The nanobody in this example covers a patch of Sentrin-specific protease 8 where a polar loop lies beside the end of a helix. The patch offers acidic side chains, an arginine and an exposed tyrosine ring.

Target sequence: MSSYTHADPIALSFNDTCLRMSDVQLLQGPHWLNDQILSFYYEYLEKVKYKNNPDLLFVAPEVTQCMKLTDDDELETVFNQLEAPRKQFIFFALNDNESTQAGGTHWSLLVFSRPEKTFFHFDSWGNNNSLASQQFVHQIKVALNCRQCHIKPIRCLQQANGYDCGIHVICMTDNIADYVNRYECVEGVGPLHQDIISAKRSELLKLIQSLGGKV

Starting nanobody sequence: QVQLQESGGGLVQAGGSLRLSCAASGNTFNINIMGWYRQAPGKEREFVAGIPDDGDSNYADSVKGRFTISRDNAKNTVYLQMNSLKPEDTAVYYCAVRQNGADPDGTFKRYWGQGTQVTVSS

The predicted pose of the binder on its target:
């Protein structure tokens, strides 16, 4: 696509994120969410919704992708810059992006719980990201001072179509963040229901408008 | 500005019971969550049980059904009843509280006790 800039105006400028109208349009139809929408939402959770809880960290998807390419020595520096050693619960939106240029991407959610010594993996498409999550956890667990931590796949609501994995990640993040904010553990979190998934695109559009954005 | 005093630890045989207590003093305004954590030798501190001010409790899987947390909000005291103790429950047990909104910037604050030793002999 040509970079014809006046054809894709800024819809919302919010802290360190910028959504363009083409990003917002992904919420309006049967479209996959991109990393810009996920990054915006994670920043909103950190800077607005959970600003008072210093135990929570929402890692931007772009940072998670960079970590995959970062040597062990430098990973500790990246996590220190995020203040991760002081964080009790860390949320990663995990992409199955491979070096091959094959088809679409799939988002799943990985939640690190320091008090439970566990990485919880939630995949709305069976076990699609099982290998990706195991490789990522193996790579980062030393830098998080949790060599003995285990990954635990969690049964969660499965997506009913091929394009809502990003919506599932957002809704699962909401559900788990609310739970850990209240109970300080992930075990025991209740299930999502399809009506929450179905309503989320409209809720995100309303959120963008409430922050002064165009939809 | 919150001080925590644990008590009730000790030596007990496997299958036995202990009850831990932790009293909060000082600036106890808005103690939202009270809980117990433990640290075995050579291991990292781990969550045991937590109870928010409105009553529902949570437990680590390893203690569910054996341990019971409760709190007395009037006394700012949290309790941990530990039944059917196992040697793997041996650890220093720490009381922790989260205080909401006590600082001018609204940031939550967490305070820890000094810990009490629990030793379960086989």
């Amino acid at each position: 696509m040509s970079s014809y800039t006046h054809a894709d105006p800024i819809a919302l400028s919010f802290n360190d994120t910028c959504l363009r109208m083409s990003d917002v349009q992904l919420l309006q139809g049967p479209h996959w969410l991109n990393d810009q929408i996920l990054s915006f939402y994670y920043e909103y959770l950190e800077k607005v919704k959970y600003k008072n809880n210093p135990d929570l960290l929402f890692v931007a998807p772009e940072v998670t992708q960079c970590m995959k390419l970062t040597d062990d020595d430098e990973l500790e520096t990246v996590f220190n810059q995020l203040e991760a050693p002081r964080k009790q619960f860390i949320f990663f939106a995990l992409n199955d992006n491979e070096s091959t240029q094959a088809g679409g991407t799939h988002w799943s959610l990985l939640v690190f719980s320091r008090p439970e010594k566990t990485f919880f993996h939630f995949d709305s498409w069976g076990n699609n990201n099982s290998l990706a999550s195991q490789q990522f956890v193996h790579q980062i667990k030393v830098a998080l001072n949790c060599r003995q931590c285990h990954i635990k796949p969690i049964r969660c609501l499965q997506q009913a179509n091929g394009y809502d994995c990003g919506i599932h990640v957002i809704c699962m993040t909401d559900n788990i963040a609310d739970y850990v904010n209240r109970y300080e553990c992930v075990e025991g979190v209740g299930p999502l229901h399809q009506d929450i998934i179905s309503a989320k695109r409209s809720e995100l559009l309303k959120l963008i408008q409430s922050l002064g954005g165009k939809v | 500005q919150v001080q925590l005093q644990e008590s009730g630890g000790g030596l007990v045989q496997a299958g036995g019971s202990l009850r831990l207590s932790c009293a909060a003093s000082g600036n106890t305004f808005n103690i939202n969550i009270m809980g117990w954590y433990r640290q075995a030798p050579g291991k990292e501190r781990e969550f045991v049980a937590g109870i928010p001010d409105d009553g529902d409790s949570n437990y680590a899987d390893s203690v569910k059904g054996r341990f019971t947390i409760s709190r007395d909000n009037a006394k700012n005291t949290v309790y941990l009843q530990m039944n059917s103790l196992k040697p793997e429950d041996t650890a220093v047990y720490y009381c922790a509280v989260r205080q909401n909104g006590a600082d001018p910037d609204g940031t939550f604050k967490r305070y820890w006790g000094q810990g009490t030793q629990v030793t379960v002999s086989s």

Residues are numbered sequentially along each chain, not by an antibody scheme. Of the binder's three variable loops, CDR3 lies along target Asn52 to Asp55, while CDR1, CDR2 and part of CDR3 meet the stretch from target Tyr179 to Cys185. The binder's framework reaches target Pro115, Lys117 and Lys152.

Every structure and binding outcome here is computed, not measured. Each candidate is built on and compared with the current lead, which at first is the starting nanobody. All swaps are in the binder.

## Candidate 1

Swapping Arg110 to Lys in CDR3 makes predicted binding much weaker. The arginine forms salt bridges with target Asp55 and Glu184, linking the two sides of the patch, and with lysine the model cannot place the binder reliably. The charge is unchanged, so the reach and broad guanidinium group of arginine probably matter.

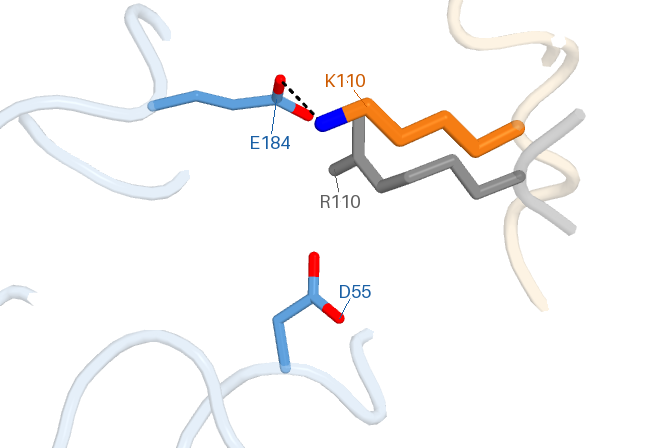
Arg110 to Lys is shown beside target Asp55 and Glu184, with the old side chain gray, the new one orange and target residues blue. These views use one predicted model apiece and draw its polar contacts as dashes; some don't hold up in repeat predictions, and the text doesn't count them.

## Candidate 2

Asn32 to Tyr in CDR1 and Gly106 to His in CDR3 are together predicted to be strongly deleterious. Asn32 has no consistent partner, and Gly106 only grazes target Asn52, yet the candidate finds no dependable binding position. Such slight contacts do not explain the loss.

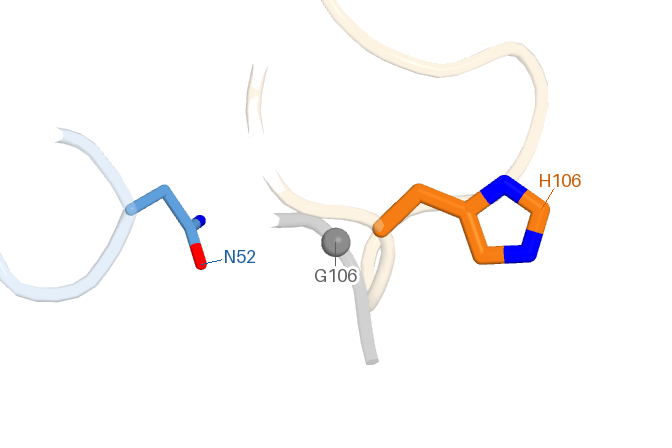
Gly106 to His appears next to target Asn52.

## Candidate 3

With Phe108 to Glu in CDR3, the nanobody is far less likely to bind, by the model. Phe108 rests against target Asn52 and Asn53, and its backbone hydrogen-bonds to that of Asn52. The candidate has no convincing placement, perhaps because a carboxylate is costly to remove from water and cannot replace the ring's flat surface.

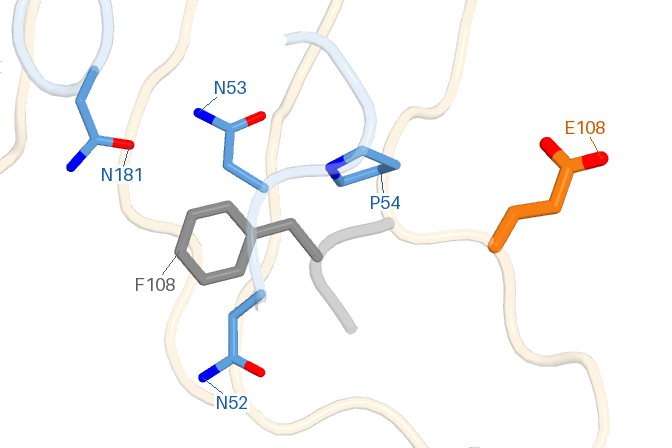
Phe108 to Glu is laid onto the earlier pose, near target Asn52, Asn53 and Pro54.

## Candidate 4

Two CDR3 swaps, Arg98 to Glu and Phe108 to Trp, are predicted to diminish binding greatly. Arg98 donates a hydrogen bond to the backbone of target Asn181, which a glutamate side chain cannot do, and tryptophan may crowd target Asn52 and Asn53. No reliable complex emerges, and either swap could be responsible.

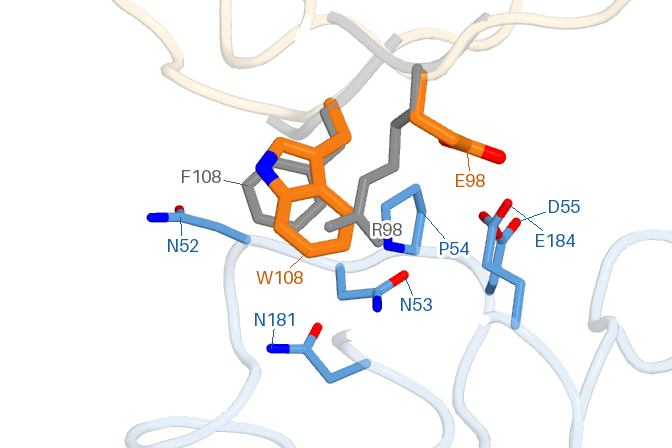
Arg98 to Glu and Phe108 to Trp are overlaid on the earlier pose, with target Asn52, Asn53, Asn181 and Glu184.

## Candidate 5

Pairing Ile33 to Glu in CDR1 with Phe108 to Ser gives far weaker predicted binding. Ile33 lies against target Glu184, where another acid might be repelled, while serine removes the ring that covers target Asn52 and Asn53. The binder's position becomes uncertain, and the two effects cannot be separated.

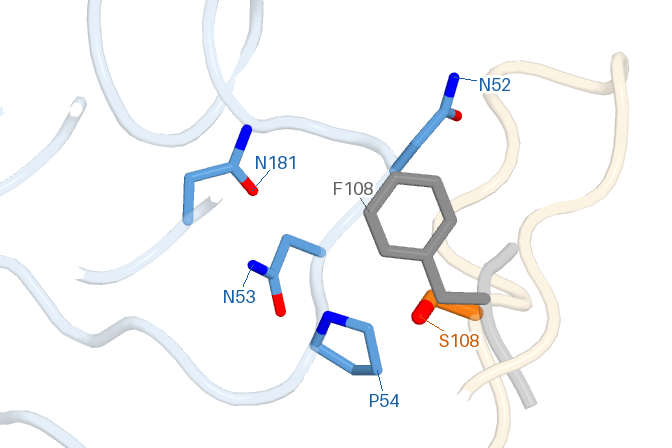
Phe108 to Ser is set on the earlier pose beside target Asn52, Asn53 and Pro54.

## Candidate 6

Asp56 to Ser and Tyr59 to Phe, both in CDR2, are predicted to be beneficial. Asp56 leans on target Tyr183, whereas serine only brushes it. Tyr59 has no regular contact, and phenylalanine just reaches target Glu187. Elsewhere, binder Arg98 gains a salt bridge with target Glu184, so the benefit may be indirect. Neither swap can be credited alone, and both pass into the current lead.

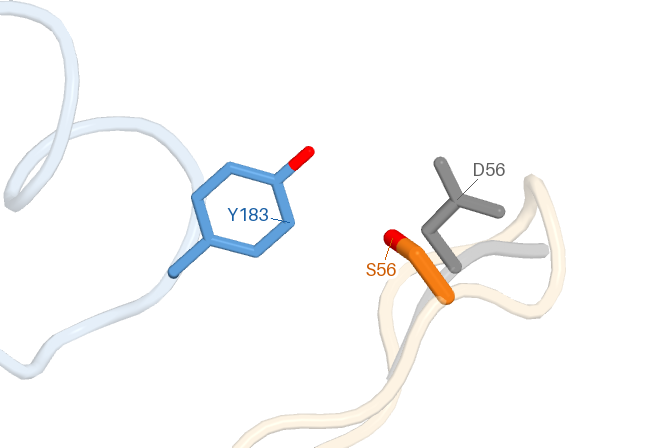
Asp56 to Ser is shown against target Tyr183.

## Candidate 7

Combining Ile33 to Lys with Pro52 to Gln in CDR2 leaves the nanobody much less likely to bind, by the model. Ile33 and Pro52 present compact nonpolar surfaces to target Glu184 and Tyr183, respectively. Lysine could in principle pair with that glutamate, but the model settles on no clear arrangement. Long polar side chains may fit poorly at one or both sites.

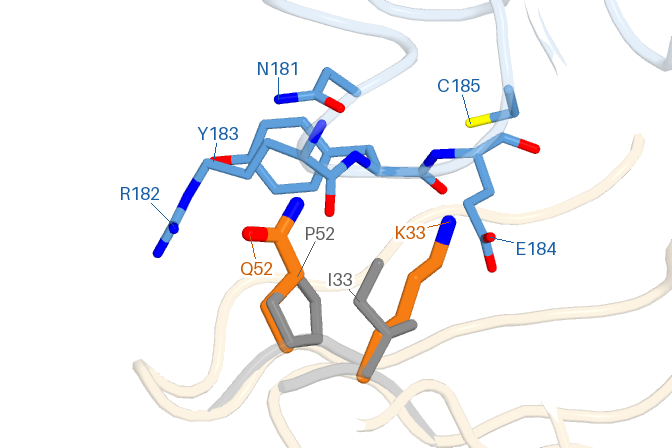
Ile33 to Lys and Pro52 to Gln are laid onto the earlier pose, along target Asn181 to Cys185.

## Candidate 8

Phe108 to Leu makes predicted binding weaker. Leucine keeps the backbone hydrogen bond with target Asn52 and the packing against Asn53, but no longer packs against Asn52. Hydrophobic character alone therefore seems insufficient, and the flat ring probably covers this loop more fully.

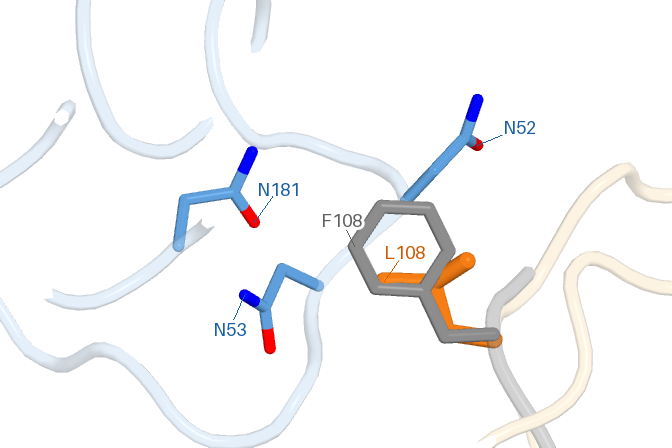
Phe108 to Leu is drawn with target Asn52, Asn53 and Asn181.

## Candidate 9

The CDR2 swap Asp54 to Glu is predicted to be highly deleterious. Aspartate forms a salt bridge with target Arg182, while glutamate makes only a backbone hydrogen bond to that residue. The extra methylene apparently carries the carboxylate out of position, a reminder that an ion pair depends on geometry as well as charge.

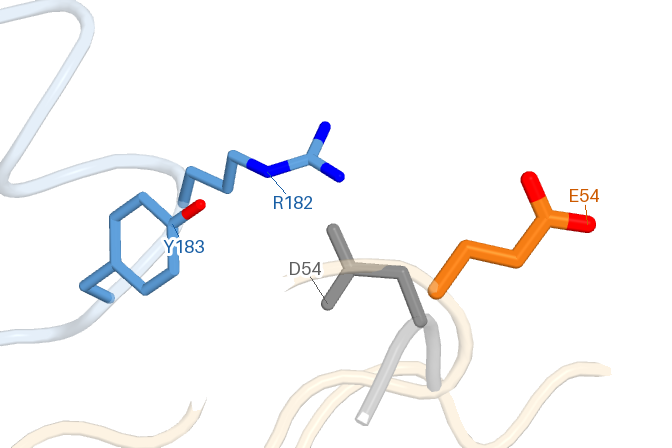
Asp54 to Glu appears beside target Arg182 and Tyr183.

## Candidate 10

Changing Asp54 to Tyr is predicted to diminish binding sharply. A neutral ring cannot supply the salt bridge to target Arg182, and the candidate lacks a trustworthy pose. Together with the glutamate result, this suggests that the site needs a side chain both short and acidic.

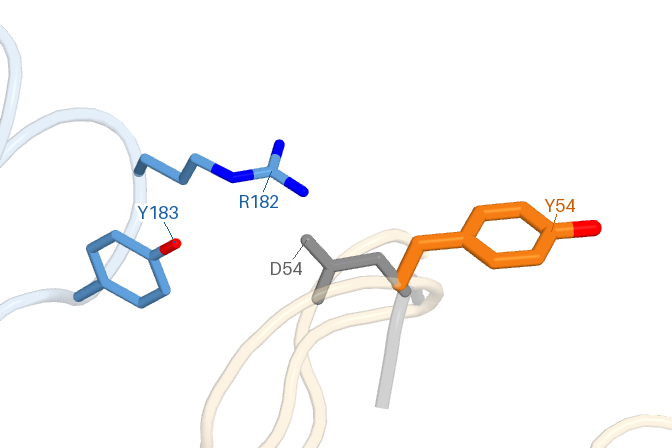
Asp54 to Tyr is overlaid on the earlier pose near target Arg182 and Tyr183.

## Candidate 11

When Pro52 to Phe accompanies Gly106 to Ser, predicted binding is much weaker. Pro52 sits against target Tyr183 and Gly106 skims target Asn52, but the altered binder cannot be placed with confidence. Phenylalanine may be too bulky, or CDR3 may need the backbone freedom of glycine.

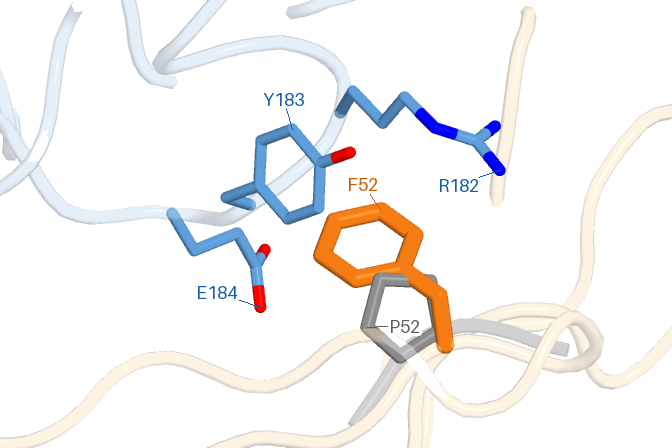
Pro52 to Phe is set on the earlier pose with target Arg182, Tyr183 and Glu184.

## Candidate 12

The adjacent CDR3 swaps Asp105 to Leu and Gly106 to His make binding far less likely, by the model. Both original residues only graze target Asn52, so direct contacts do not account for the loss of a defined pose. All three candidates that replace Gly106 fare badly, hinting at a role in loop shape, although each carries a second swap.

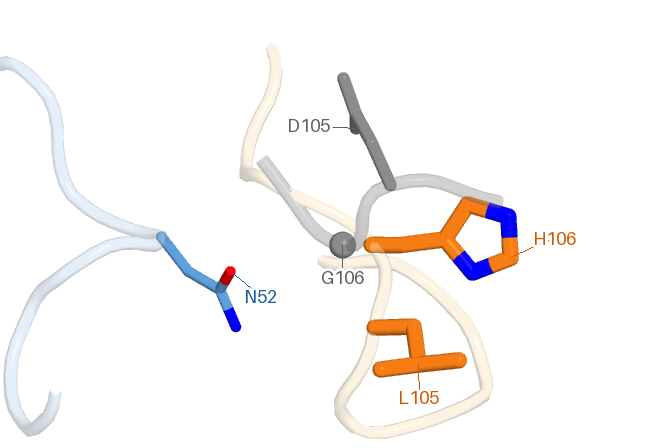
Asp105 to Leu and Gly106 to His are laid onto the earlier pose by target Asn52.

## Candidate 13

Pro52 to Val is predicted to boost binding greatly. Valine meets target Tyr183 as proline does, but its neighbors now engage that tyrosine more fully: binder Asp54 hydrogen-bonds to it and Ser56 presses against it. Binder Arg98 also gains packing against target Glu184.

In exchange, binder Phe47 loses its backbone hydrogen bond with target Pro115 and its contact with Cys185, and binder Asn58 loses its hydrogen bond to target Tyr179. A small nonpolar residue without proline's backbone constraint plausibly lets CDR2 seat better. This candidate becomes the current lead.

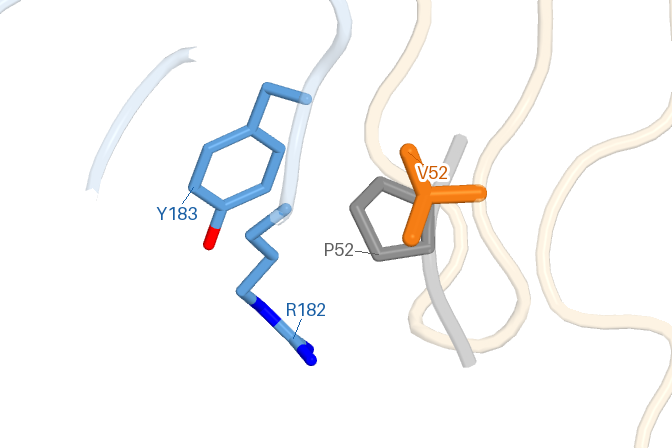
Pro52 to Val is shown with target Arg182 and Tyr183.

## Candidate 14

With Asn58 to His in CDR2 and Thr107 to Val in CDR3, predicted binding is stronger. Asn58 merely rests on target Cys185, whereas histidine hydrogen-bonds to the backbone of target Tyr183 and Glu184 and lies against Glu184 and Cys185. Valine keeps threonine's contact with target Pro54, a nonpolar partner, while binder Arg98 gives up its packing against target Glu184. The new contacts suggest a role for histidine, but neither swap is tested alone. Both join the current lead.

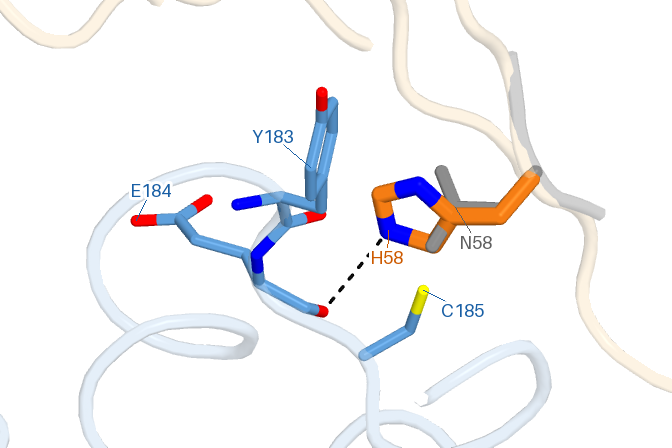
Asn58 to His is drawn beside target Tyr183, Glu184 and Cys185.

## Candidate 15

Ser56 to Asp and His58 to Asn, which restore two starting residues, are predicted to be strongly deleterious. Locally they look reasonable: Asp56 forms a salt bridge with target Arg182 and a hydrogen bond to Tyr183, and Asn58 bonds to target Tyr179 and the backbone of Glu187.

However, the binder shifts. Its Phe47 and Asp61 regain their starting contacts, but histidine's bonds to the target backbone disappear. So do the links from binder Tyr37, Asp53 and Asp54 to target Gln88, Arg182 and Tyr183, respectively. The trade appears unfavorable, and the current lead stands.

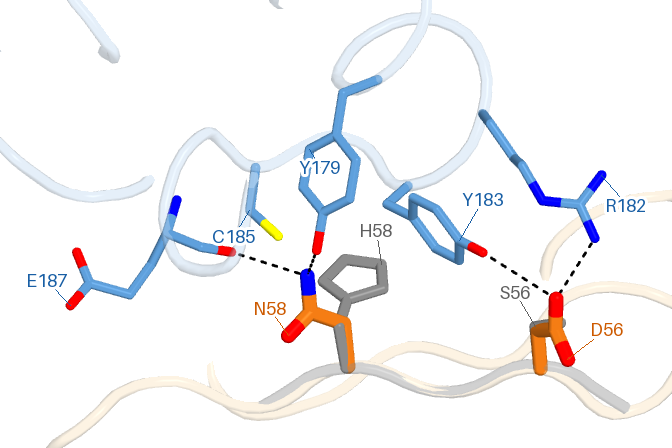
Ser56 to Asp and His58 to Asn appear with target Tyr179, Arg182, Tyr183 and Glu187, the old binder laid onto the new pose.

## Candidate 16

Val52 to Met together with Arg110 to Gln yields far weaker predicted binding. The binder adopts a different pose: residue 52 leaves target Tyr183 for Gln135 and His138, and Gln110 makes only glancing contacts around target Asp96 and Asn128. Losing the salt bridges to target Asp55 and Glu184 is a plausible cause, though methionine's length may contribute.

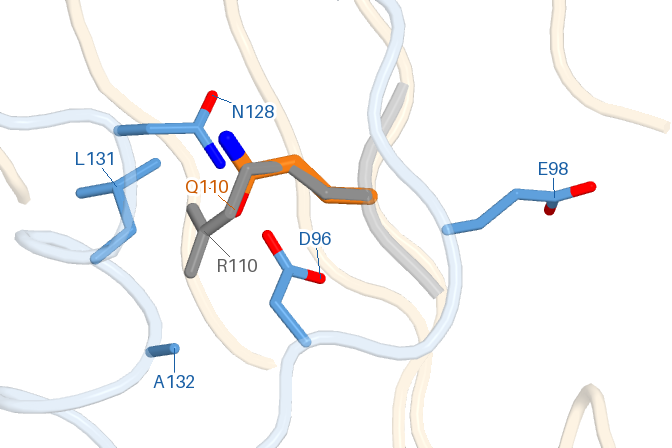
Arg110 to Gln is shown near target Asp96, Glu98 and Asn128, with the old binder laid onto the new pose.

## Candidate 17

Carrying Asp54 to Ser and Phe108 to Leu, the nanobody is much less likely to bind, by the model. No dependable pose remains. Serine lacks the charge that pairs with target Arg182 and may miss the hydrogen bond to Tyr183. Leucine alone is less damaging in an earlier lead, so losing the aspartate probably adds to the harm.

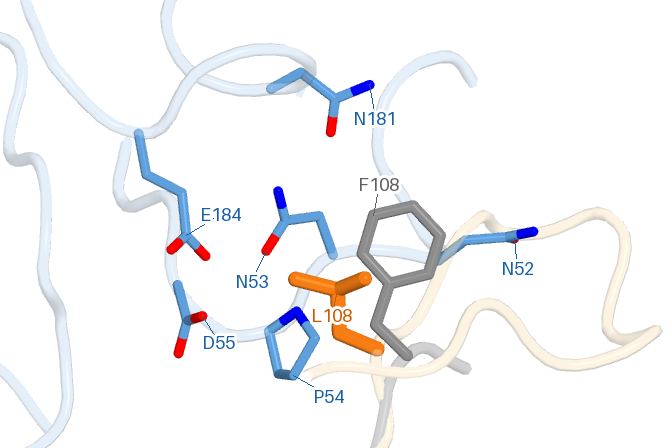
Phe108 to Leu is overlaid on the earlier pose, with target Asn52 to Asp55, Asn181 and Glu184.

## Candidate 18

Arg98 to Ile and Phe108 to Arg are jointly predicted to diminish binding severely. Arg108 takes over the bonds that Arg98 makes to target Glu184 and the Asn181 backbone, while Ile98 simply rests against Glu184. Binder Asn32 and Ile33 gain contacts with target Arg182 and Tyr183. However, the packing against target Asn52 is lost, as are the hydrogen bonds from binder Tyr37 to target Gln88 and from binder His58 to the target Glu184 backbone. Supplying the same charge from another position seems a poor substitute.

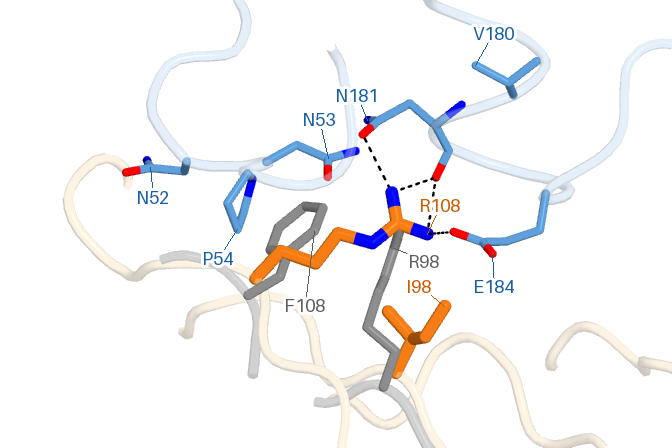
Arg98 to Ile and Phe108 to Arg are drawn among target Asn52, Asn53, Asn181 and Glu184.

## What the target favors

The best design is candidate 14, whose predicted binding is much stronger than that of the starting nanobody and whose interface is modelled with confidence. It carries Pro52 to Val, Asp56 to Ser, Asn58 to His, Tyr59 to Phe and Thr107 to Val.

Final sequence: QVQLQESGGGLVQAGGSLRLSCAASGNTFNINIMGWYRQAPGKEREFVAGIVDDGSSHFADSVKGRFTISRDNAKNTVYLQMNSLKPEDTAVYYCAVRQNGADPDGVFKRYWGQGTQVTVSS

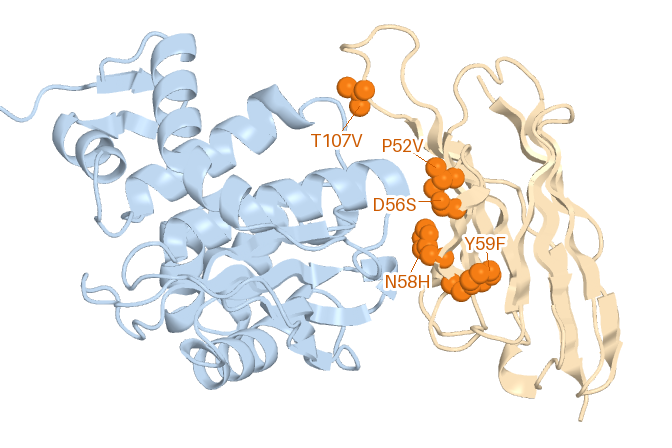
The whole final complex shows the target in pale blue and the binder in pale orange, with side chains that differ from the start as orange spheres.

The predictions favor a CDR2 fitted closely around target Arg182 to Cys185. In the binder, this means a small nonpolar valine at 52 against the target tyrosine, aspartates at 53 and 54 for the target arginine, and serine at 56 combined with a histidine at 58 that bonds to the target backbone. Binder Ile33 adds nonpolar packing against target Glu184, while framework Tyr37, Glu46 and Phe47 meet target Gln88, Lys117 and Pro115, respectively.

In CDR3, the model prefers Arg98 for target Asn181 and Glu184, Arg110 spanning target Asp55 and Glu184, and the flat ring of Phe108 over target Asn52 and Asn53, with Val107 against target Pro54. It disfavors even conservative replacements of binder Asp54, Phe108 and Arg110. On the less certain evidence of paired swaps, it also disfavors a charge at binder position 33, a long or bulky side chain at 52, and the loss of Arg98 or Gly106.